Mutations in a nanobody directed at a bacterial HicB family protein

A lone tyrosine, set in a helix next to a histidine, was the most distinctive residue of the site examined on this HicB family protein. The site spanned helices, strands and loops and was rich in acidic side chains.

Target sequence: MTNAMNYKGYFARIDFDGRDNIFVGHVLGVDDRISFHGETVTELTDDFHAAVDHYLSDCEQAGRKPQKPRQES

Starting nanobody (VHH) sequence: EVQLVESGGGLVQAGGSLGLSCSASGLISGVSYLGWYRQAPGKQREFVARILRSGYTEYADTVKGRFTISRDNAKNTVYLQMNSLKPEDTAVYYCSSLGAYGIEYWGQGTLVTVSS

Here is the predicted structure of the unmutated complex.
């Protein structure tokens, strides 16, 4: 099964947040509770990429190795 | 836990400008977007602006063209540049962060007073 939201080996689950009328994504396979948002597919995708990049940068600055999610095909 | 600290509030004359900042500290993975709300005395808290991690923005109609929101993800800081201020912009301005898991974070607020 191919996941349409894949970036640098990370995947996400997408939900709708009715409180703010915005889509919310959750990055899978990491203990950090990483989320992203978007009102359109383009915004959501850009925010997903930014969230993964932010996580990786934060790990580098903290001297932590980022968690690598399992790749399944 | 996320902590939000606002700064930059004060007294300014109508037509003037003021910049607010909000520093987020704690677990940044729980903070997806940052925004500003404001509450004038005797009124309900109202949305002002928000910015996503990727830089996409949304503004309330009452502030479009006068306020600009920006963020620096490396510093976990959000800025609100307020120009062409009016007396009706007088309010306590709150920095807010909405996480995906139903958790909301709010700062203590900073007072902005716009005199005529």
């Amino acid at each position: 099964m191919t996941n349409a939201m894949n970036y640098k080996g990370y995947f996400a689950r997408i939900d709708f947040d009715g409180r703010d009328n915005i889509f919310v994504g959750h990055v899978l396979g990491v203990d950090d509770r990483i989320s992203f948002h978007g009102e359109t597919v383009t915004e959501l995708t850009d925010d997903f990429h930014a969230a993964v990049d932010h996580y990786l940068s934060d790990c580098e600055q903290a001297g932590r190795k980022p968690q690598k999610p399992r790749q399944e095909s | 836990e996320v902590q939000l600290v606002e700064s930059g509030g004060g007294l300014v004359q109508a037509g003037g400008s003021l910049g607010l900042s909000c520093s987020a500290s704690g677990l940044i993975s729980g903070v997806s977007y940052l925004g500003w709300y404001r509450q004038a005395p005797g009124k309900q808290r109202e949305f002002v602006a928000r910015i996503l991690r990727s830089g996409y923005t949304e503004y309330a109609d009452t502030v479009k063209g006068r306020f600009t929101i920006s963020r620096d993800n490396a510093k976990n800081t959000v800025y609100l540049q307020m120009n062409s201020l009016k007396p009706e912009d007088t309010a306590v301005y709150y920095c807010s962060s909405l996480g995906a898991y139903g958790i909301e974070y709010w700062g203590q607020g900073t007072l902005v007073t716009v005199s005529s």

All structures and binding effects described here were computed, and none was measured in an experiment. Residues were numbered sequentially along each chain, without an antibody numbering scheme. Each mutant was made from the incumbent, the best binder so far, and compared with it. The starting nanobody had no reliable placement on the target.

1. Ser32 to His in CDR1 and Tyr56 to Lys in CDR2 of the binder produced looser predicted binding than the incumbent. The lysine added positive charge, which might seem suited to an acidic surface, but neither molecule docked reliably and no contact could account for the decline.

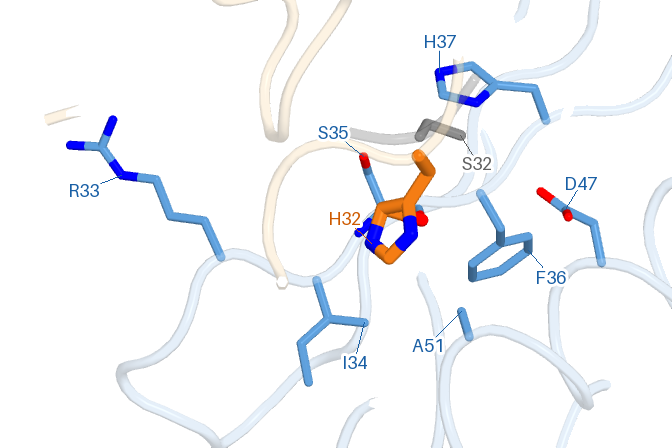
Ser32 to His near target Ser35, His37 and Asp47, with the old side chain in gray, the new one in orange and target residues in blue. In every panel, a dashed line is a polar contact in that particular model; the text goes by what most predictions agree on, which may be fewer bonds.

2. The mutant combining Leu52 to Ser in CDR2 with Gly99 to Tyr and Gly102 to Tyr in CDR3 was expected to bind less tightly than the incumbent. It gave up an aliphatic side chain and replaced two flexible glycines with large rings. Its position on the target remained uncertain, leaving the cause open.

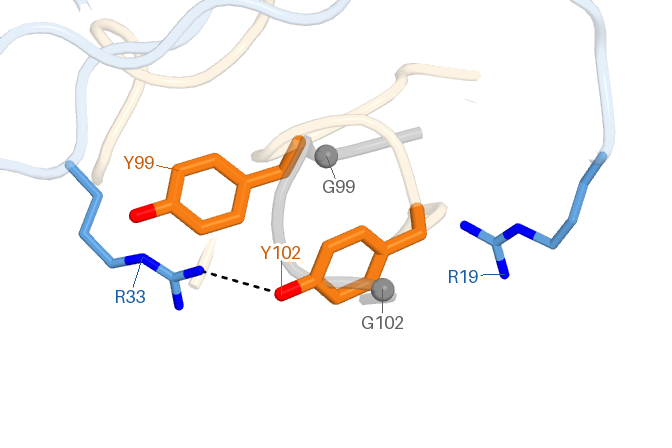
Gly102 to Tyr and Gly99 to Tyr, with target Arg19 and Arg33.

3. With Ser29 to Ala in CDR1, Arg50 to Phe in CDR2 and Ile103 to Glu in CDR3, predicted affinity came out behind. The net charge became more negative, a plausible handicap against this site, but there was no dependable complex in which to check that inference.

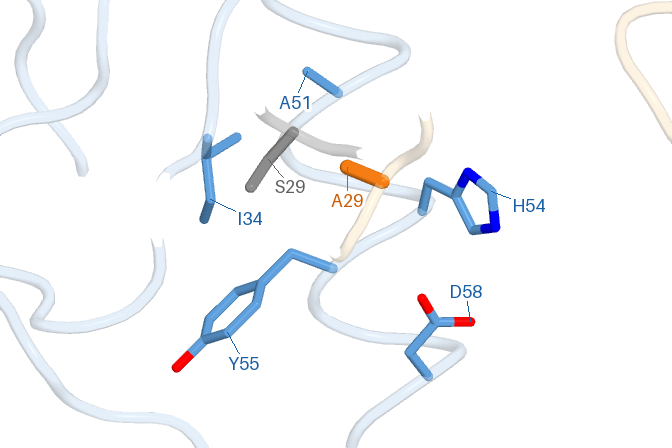
Ser29 to Ala, with the old binder overlaid on the new pose, near target Ile34, His54 and Tyr55.

4. Modelled affinity following Tyr33 to Ala in CDR1 and Leu52 to Phe in CDR2 turned out lower. One loop lost an aromatic ring and the other gained one, without yielding a well-defined interface.

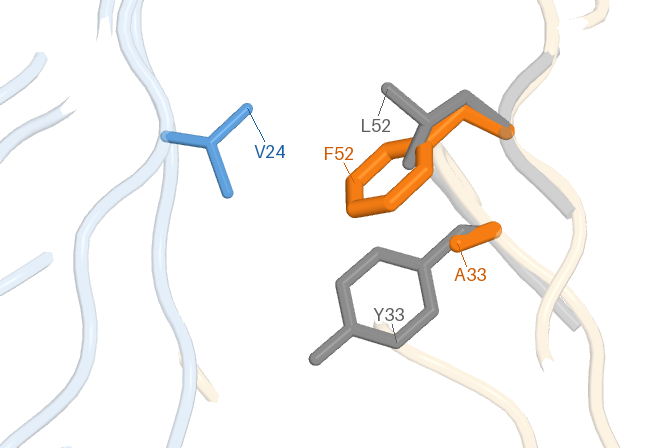
Leu52 to Phe and Tyr33 to Ala, with the old binder overlaid on the new pose, near target Val24.

5. Introducing Arg50 to Asn in CDR2 and Leu98 to Glu in CDR3 gave looser computed binding. Again a positive charge was removed and a hydrophobic residue became acidic. Electrostatic repulsion was a possible cause, although the docking was too uncertain to show it.

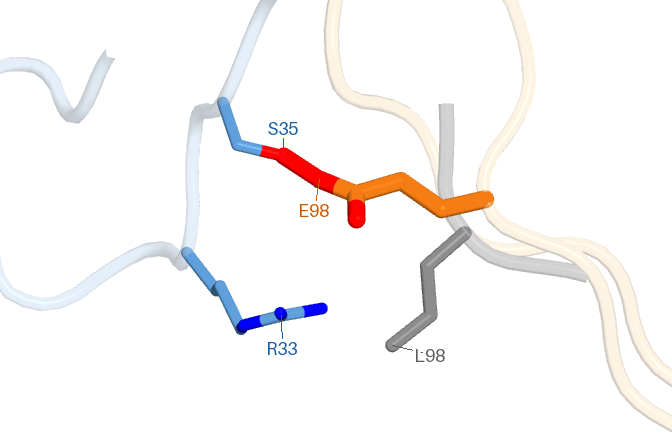
Leu98 to Glu, with the old binder overlaid on the new pose, near target Arg33 and Ser35.

6. Arg50 to Glu, Leu52 to His and Ser54 to Arg, all in CDR2, produced looser predicted binding. The loop's arginine at position 50 was in effect moved to 54, and an acid took its place. No trustworthy contacts emerged to explain the result, and the starting nanobody remained the incumbent.

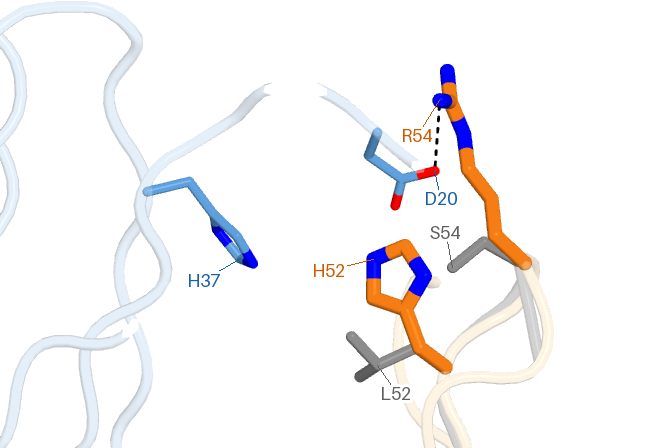
Ser54 to Arg and Leu52 to His, with the old binder overlaid on the new pose, near target Asp20 and His37.

7. The mutant carrying Gly30 to Asp in CDR1 and Tyr56 to Ser in CDR2 was expected to bind more tightly than the incumbent. A defined interface now appeared. Binder Asp30 lay against target Arg33, formed a salt bridge with it, and hydrogen-bonded to target Ser35 through both backbone and side chain. Binder Ser56 hydrogen-bonded to target Glu43. An acid probably suited position 30 because it met one of the site's few basic residues, though the two mutations were not tested separately. Both were carried forward.

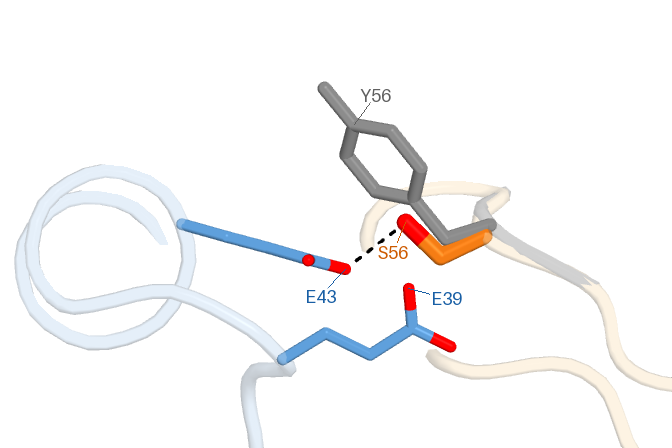
Tyr56 to Ser, with the old binder overlaid on the new pose, near target Glu39 and Glu43.

8. With Ser29 to Phe in CDR1 and Gly102 to His and Glu104 to Arg in CDR3, predicted affinity came out about even. Binder Ser29 had touched target Ile34 and hydrogen-bonded to the backbone of Arg33 and Ser35. The phenylalanine gave up those contacts and rested against target Asp32, Tyr55 and Asp58. Two previously unengaged binder positions found partners, as His102 hydrogen-bonded to target Asp17 and Arg104 formed a salt bridge with target Asp20. However, binder Leu27 and Asp30 lost packing against the target's Arg33 loop. Gains and losses appeared to cancel, and the incumbent stood.

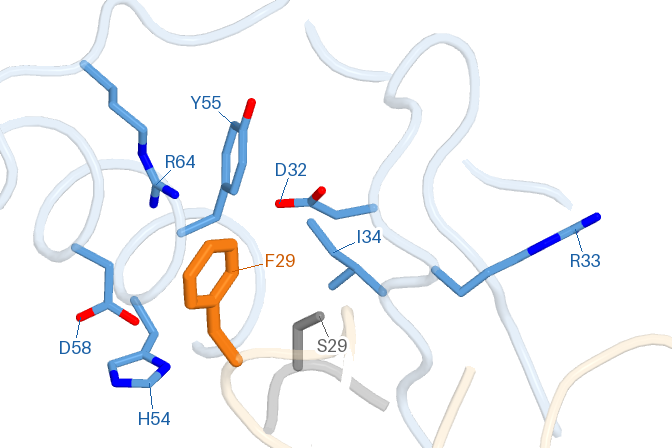
Ser29 to Phe among target Asp32, Ile34, His54, Tyr55 and Asp58.

9. Modelled affinity following Leu27 to His and Asp30 to Asn in CDR1 and Ser54 to Ala in CDR2 turned out lower. The neutral Asn30 lost the salt bridge to target Arg33 and the bonds to Ser35, lying instead against target His54. Binder His27 only grazed target Asp32, where leucine had packed on both Asp32 and Arg33, and binder Ala54 lacked the hydroxyl that had bonded to target Glu43. Binder Ser29 also lost its backbone bonds, suggesting that CDR1 had slipped from the target strand.

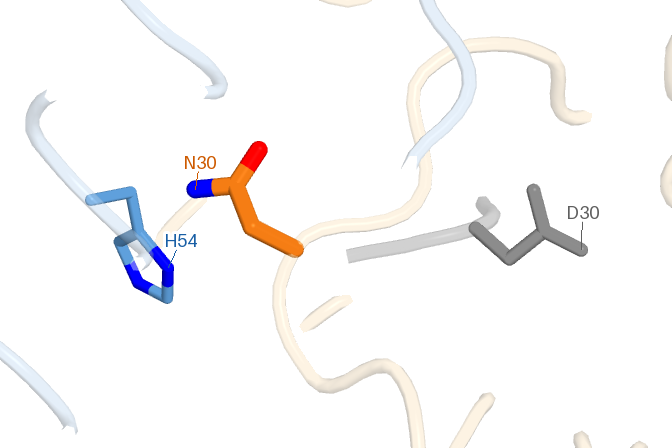
Asp30 to Asn, with the old binder overlaid on the new pose, near target His54.

10. Introducing Arg53 to Ile in CDR2 and Glu104 to Arg in CDR3 left computed binding roughly steady. Binder Arg53 had formed a salt bridge with target Asp47 and a hydrogen bond to the Ser35 backbone. Isoleucine exchanged these for packing on target Ala50, Ala51 and His54, a helical face suited to a nonpolar side chain. Binder Arg104 again paired with target Asp20, while binder Leu27 and Ser29 lost packing. The exchange seemed balanced, and neither mutation was kept.

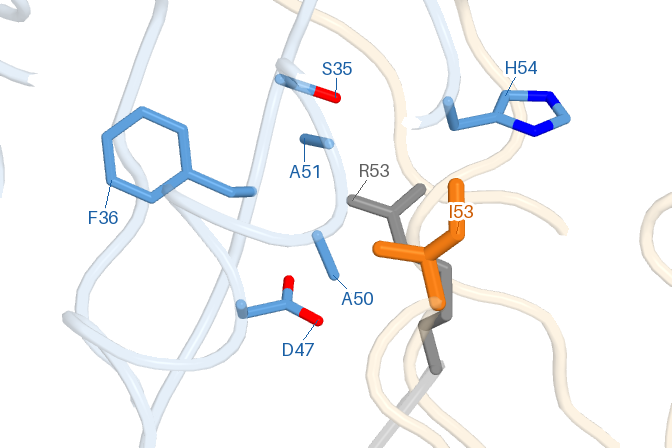
Arg53 to Ile beside target Asp47, Ala50, Ala51 and His54.

11. Ser29 to Phe and Tyr33 to Leu in CDR1, with Glu58 to Lys in CDR2, produced far tighter predicted binding. Binder Phe29 nestled among target Asp32, Ile34, His54, Tyr55 and Asp58 and, unlike in mutant 8, retained the backbone hydrogen bond to Ser35. Binder Glu58 had sat unfavorably close to target Glu39, and lysine turned that repulsion into a salt bridge. Binder Leu33 only brushed target Ile22 and His37, whereas the tyrosine had packed on His37. Binder Arg50 also gained a salt bridge to target Glu43. Ring burial and charge matching were both plausible contributors, but neither was isolated. All three mutations were carried forward.

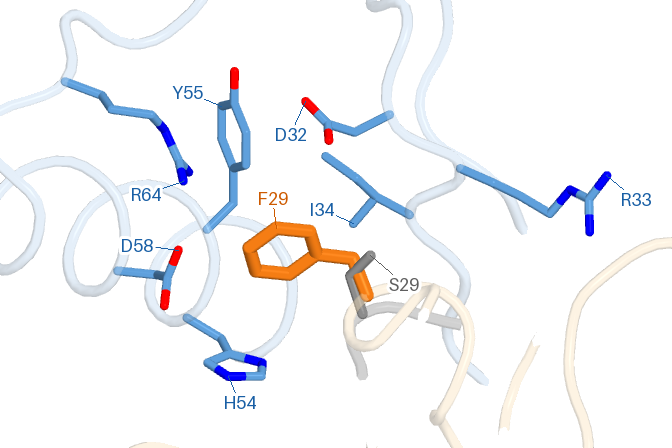
Ser29 to Phe, with target Asp32, Ile34, His54, Tyr55 and Asp58.

12. The mutant combining Asp30 to Ser in CDR1 with Tyr101 to Gly in CDR3 was expected to bind much less tightly than the incumbent. Serine lost the aspartate's salt bridge and hydrogen bonds, making only glancing contact with target Arg33 and Ser35. Glycine lost the tyrosine's hydrogen bond to target His26 and its packing on His26 and Arg33. Target Arg33 was thus released by two binder loops at once, which probably contributed to the large decline.

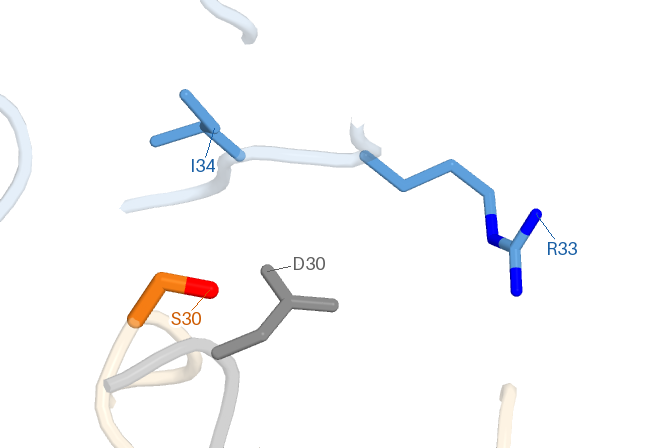
Asp30 to Ser, with the old binder overlaid on the new pose, near target Arg33 and Ile34.

13. With Phe29 to Tyr, Asp30 to Gly and Ser32 to Gly in CDR1, predicted affinity came out far behind. The pose shifted. Binder Tyr29 still touched target Asp32 and Ile34 but lost His54, Tyr55, Asp58 and the backbone bond to Ser35. Binder Gly30 could not bridge to target Arg33, and binder Gly32 lost the serine's hydrogen bond to target His37. The added hydroxyl may have fitted poorly, but two glycines could equally have loosened the loop.

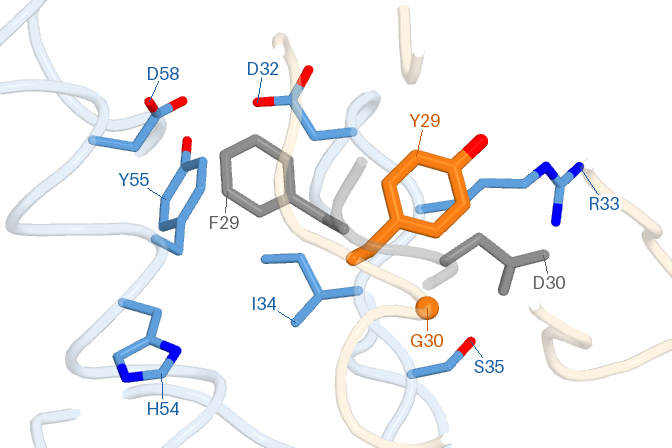
Phe29 to Tyr and Asp30 to Gly near target Arg33, Ile34, Ser35 and Tyr55.

14. Modelled affinity following Val31 to Ile in CDR1 and Tyr101 to Gly in CDR3 turned out much lower. Binder residue 31 made no lasting target contact in either form, whereas removing the tyrosine again erased the contacts with target His26 and Arg33. Binder Asp30 also lost its backbone bond to target Ser35. Loss of the ring was the likelier cause, although an indirect effect of the isoleucine could not be excluded.

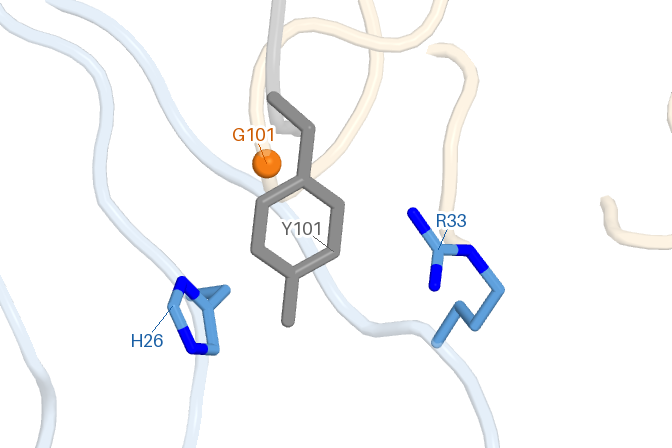
Tyr101 to Gly, with target His26 and Arg33.

15. Introducing Phe29 to Leu in CDR1 and Tyr101 to His in CDR3 gave far looser computed binding. Of the phenylalanine's target partners, leucine retained only Tyr55. The shorter histidine scarcely reached target His26 and Arg33, and the backbone bonds from binder residues 29 and 30 to the target disappeared. Both substitutions were chemically conservative, which suggested that side-chain size and shape mattered at one or both positions.

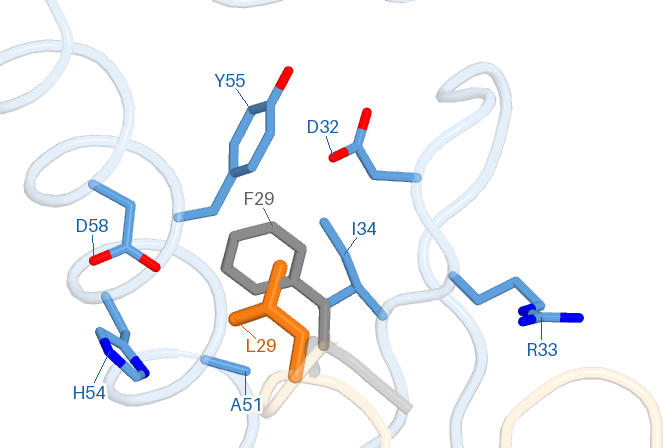
Phe29 to Leu among target Ile34, Ala51, His54 and Tyr55.

16. Arg53 to Ile in CDR2 and Gly102 to His in CDR3 produced tighter predicted binding. In this incumbent, binder Arg53 had hydrogen-bonded to target Ser35 and His54 but formed no salt bridge with Asp47. Isoleucine dropped those two bonds, kept the packing on target Ala50, Ala51 and His54, and added packing on Asp47. Where glycine had only skimmed target Asp17, binder His102 packed on it, hydrogen-bonded to it and made a backbone bond to target Arg19. Binder Ser32 and Ser54 gained hydrogen bonds to target Ser35 and Asp47, respectively. Each mutation had appeared in a mutant that came out even (10 and 8), so their value probably depended on the surrounding residues. Both were carried forward.

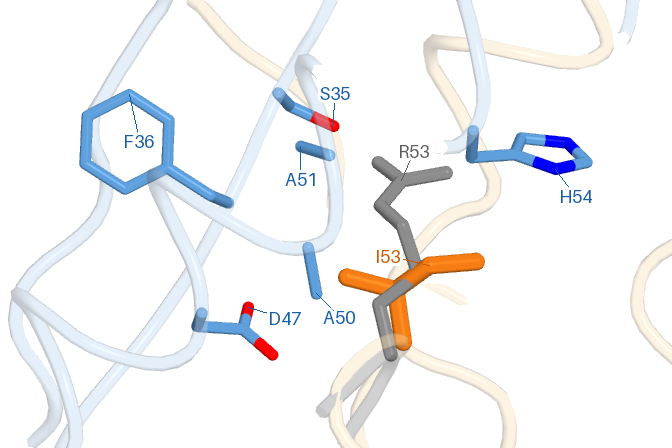
Arg53 to Ile, with target Ser35, Asp47, Ala50, Ala51 and His54.

17. The mutant carrying Leu52 to Tyr in CDR2 with Leu98 to Tyr and His102 to Arg in CDR3 was expected to bind much less tightly than the incumbent. Both tyrosines added hydrogen bonds, Tyr52 to target Glu39 and Tyr98 to target Asp17. However, position 52 lost packing on target Glu43, and position 98 lost its backbone bond to target His37. Binder Arg102 kept the backbone bond to target Arg19 but did not engage Asp17, despite its charge. Binder Phe29 also lost target Asp32, Ile34 and its bond to Ser35, suggesting that the bulkier residues had unseated CDR1.

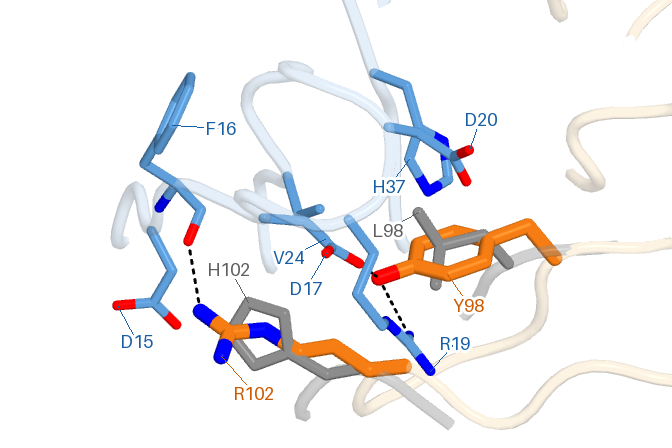
Leu98 to Tyr and His102 to Arg near target Asp17, Arg19, Val24 and His37.

Mutant 16 was the best design overall. It had a confidently modelled interface and was predicted to bind far more tightly than the starting nanobody. It carried Ser29 to Phe, Gly30 to Asp, Tyr33 to Leu, Arg53 to Ile, Tyr56 to Ser, Glu58 to Lys and Gly102 to His.

Final sequence: EVQLVESGGGLVQAGGSLGLSCSASGLIFDVSLLGWYRQAPGKQREFVARILISGSTKYADTVKGRFTISRDNAKNTVYLQMNSLKPEDTAVYYCSSLGAYHIEYWGQGTLVTVSS

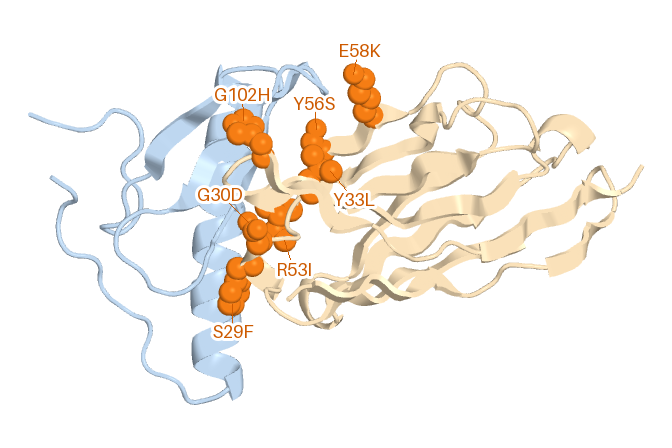
The whole final complex, with the target in pale blue, the binder in pale orange and side chains that differ from the start as orange spheres.

The predictions favored a binder that held the target's Arg33 to Ser35 segment through backbone hydrogen bonds and three side chains. These were a phenylalanine at binder position 29 against target Ile34, His54 and Tyr55, an aspartate at 30 paired with target Arg33, and a tyrosine at 101 on target His26 and Arg33. Around them, the favored design placed leucines at 52 and 98 against target His37, isoleucine at 53 on target Ala50 and Ala51, and histidine at 102 on target Asp17. Binder Arg50 and Lys58 matched the patch formed by target Glu39 and Glu43, while serines at binder positions 32, 54 and 56 supplied hydrogen bonds.

The predictions disfavored mutants that removed the charge at binder position 30, replaced Phe29 or Tyr101 even with similar residues, or put bulky rings at 52 and 98. Extra polar contacts, such as the salt bridge from an arginine at 104, brought no evident predicted gain when CDR1 lost contacts at the same time. Because every mutant combined mutations, these preferences were inferences from the combinations tested.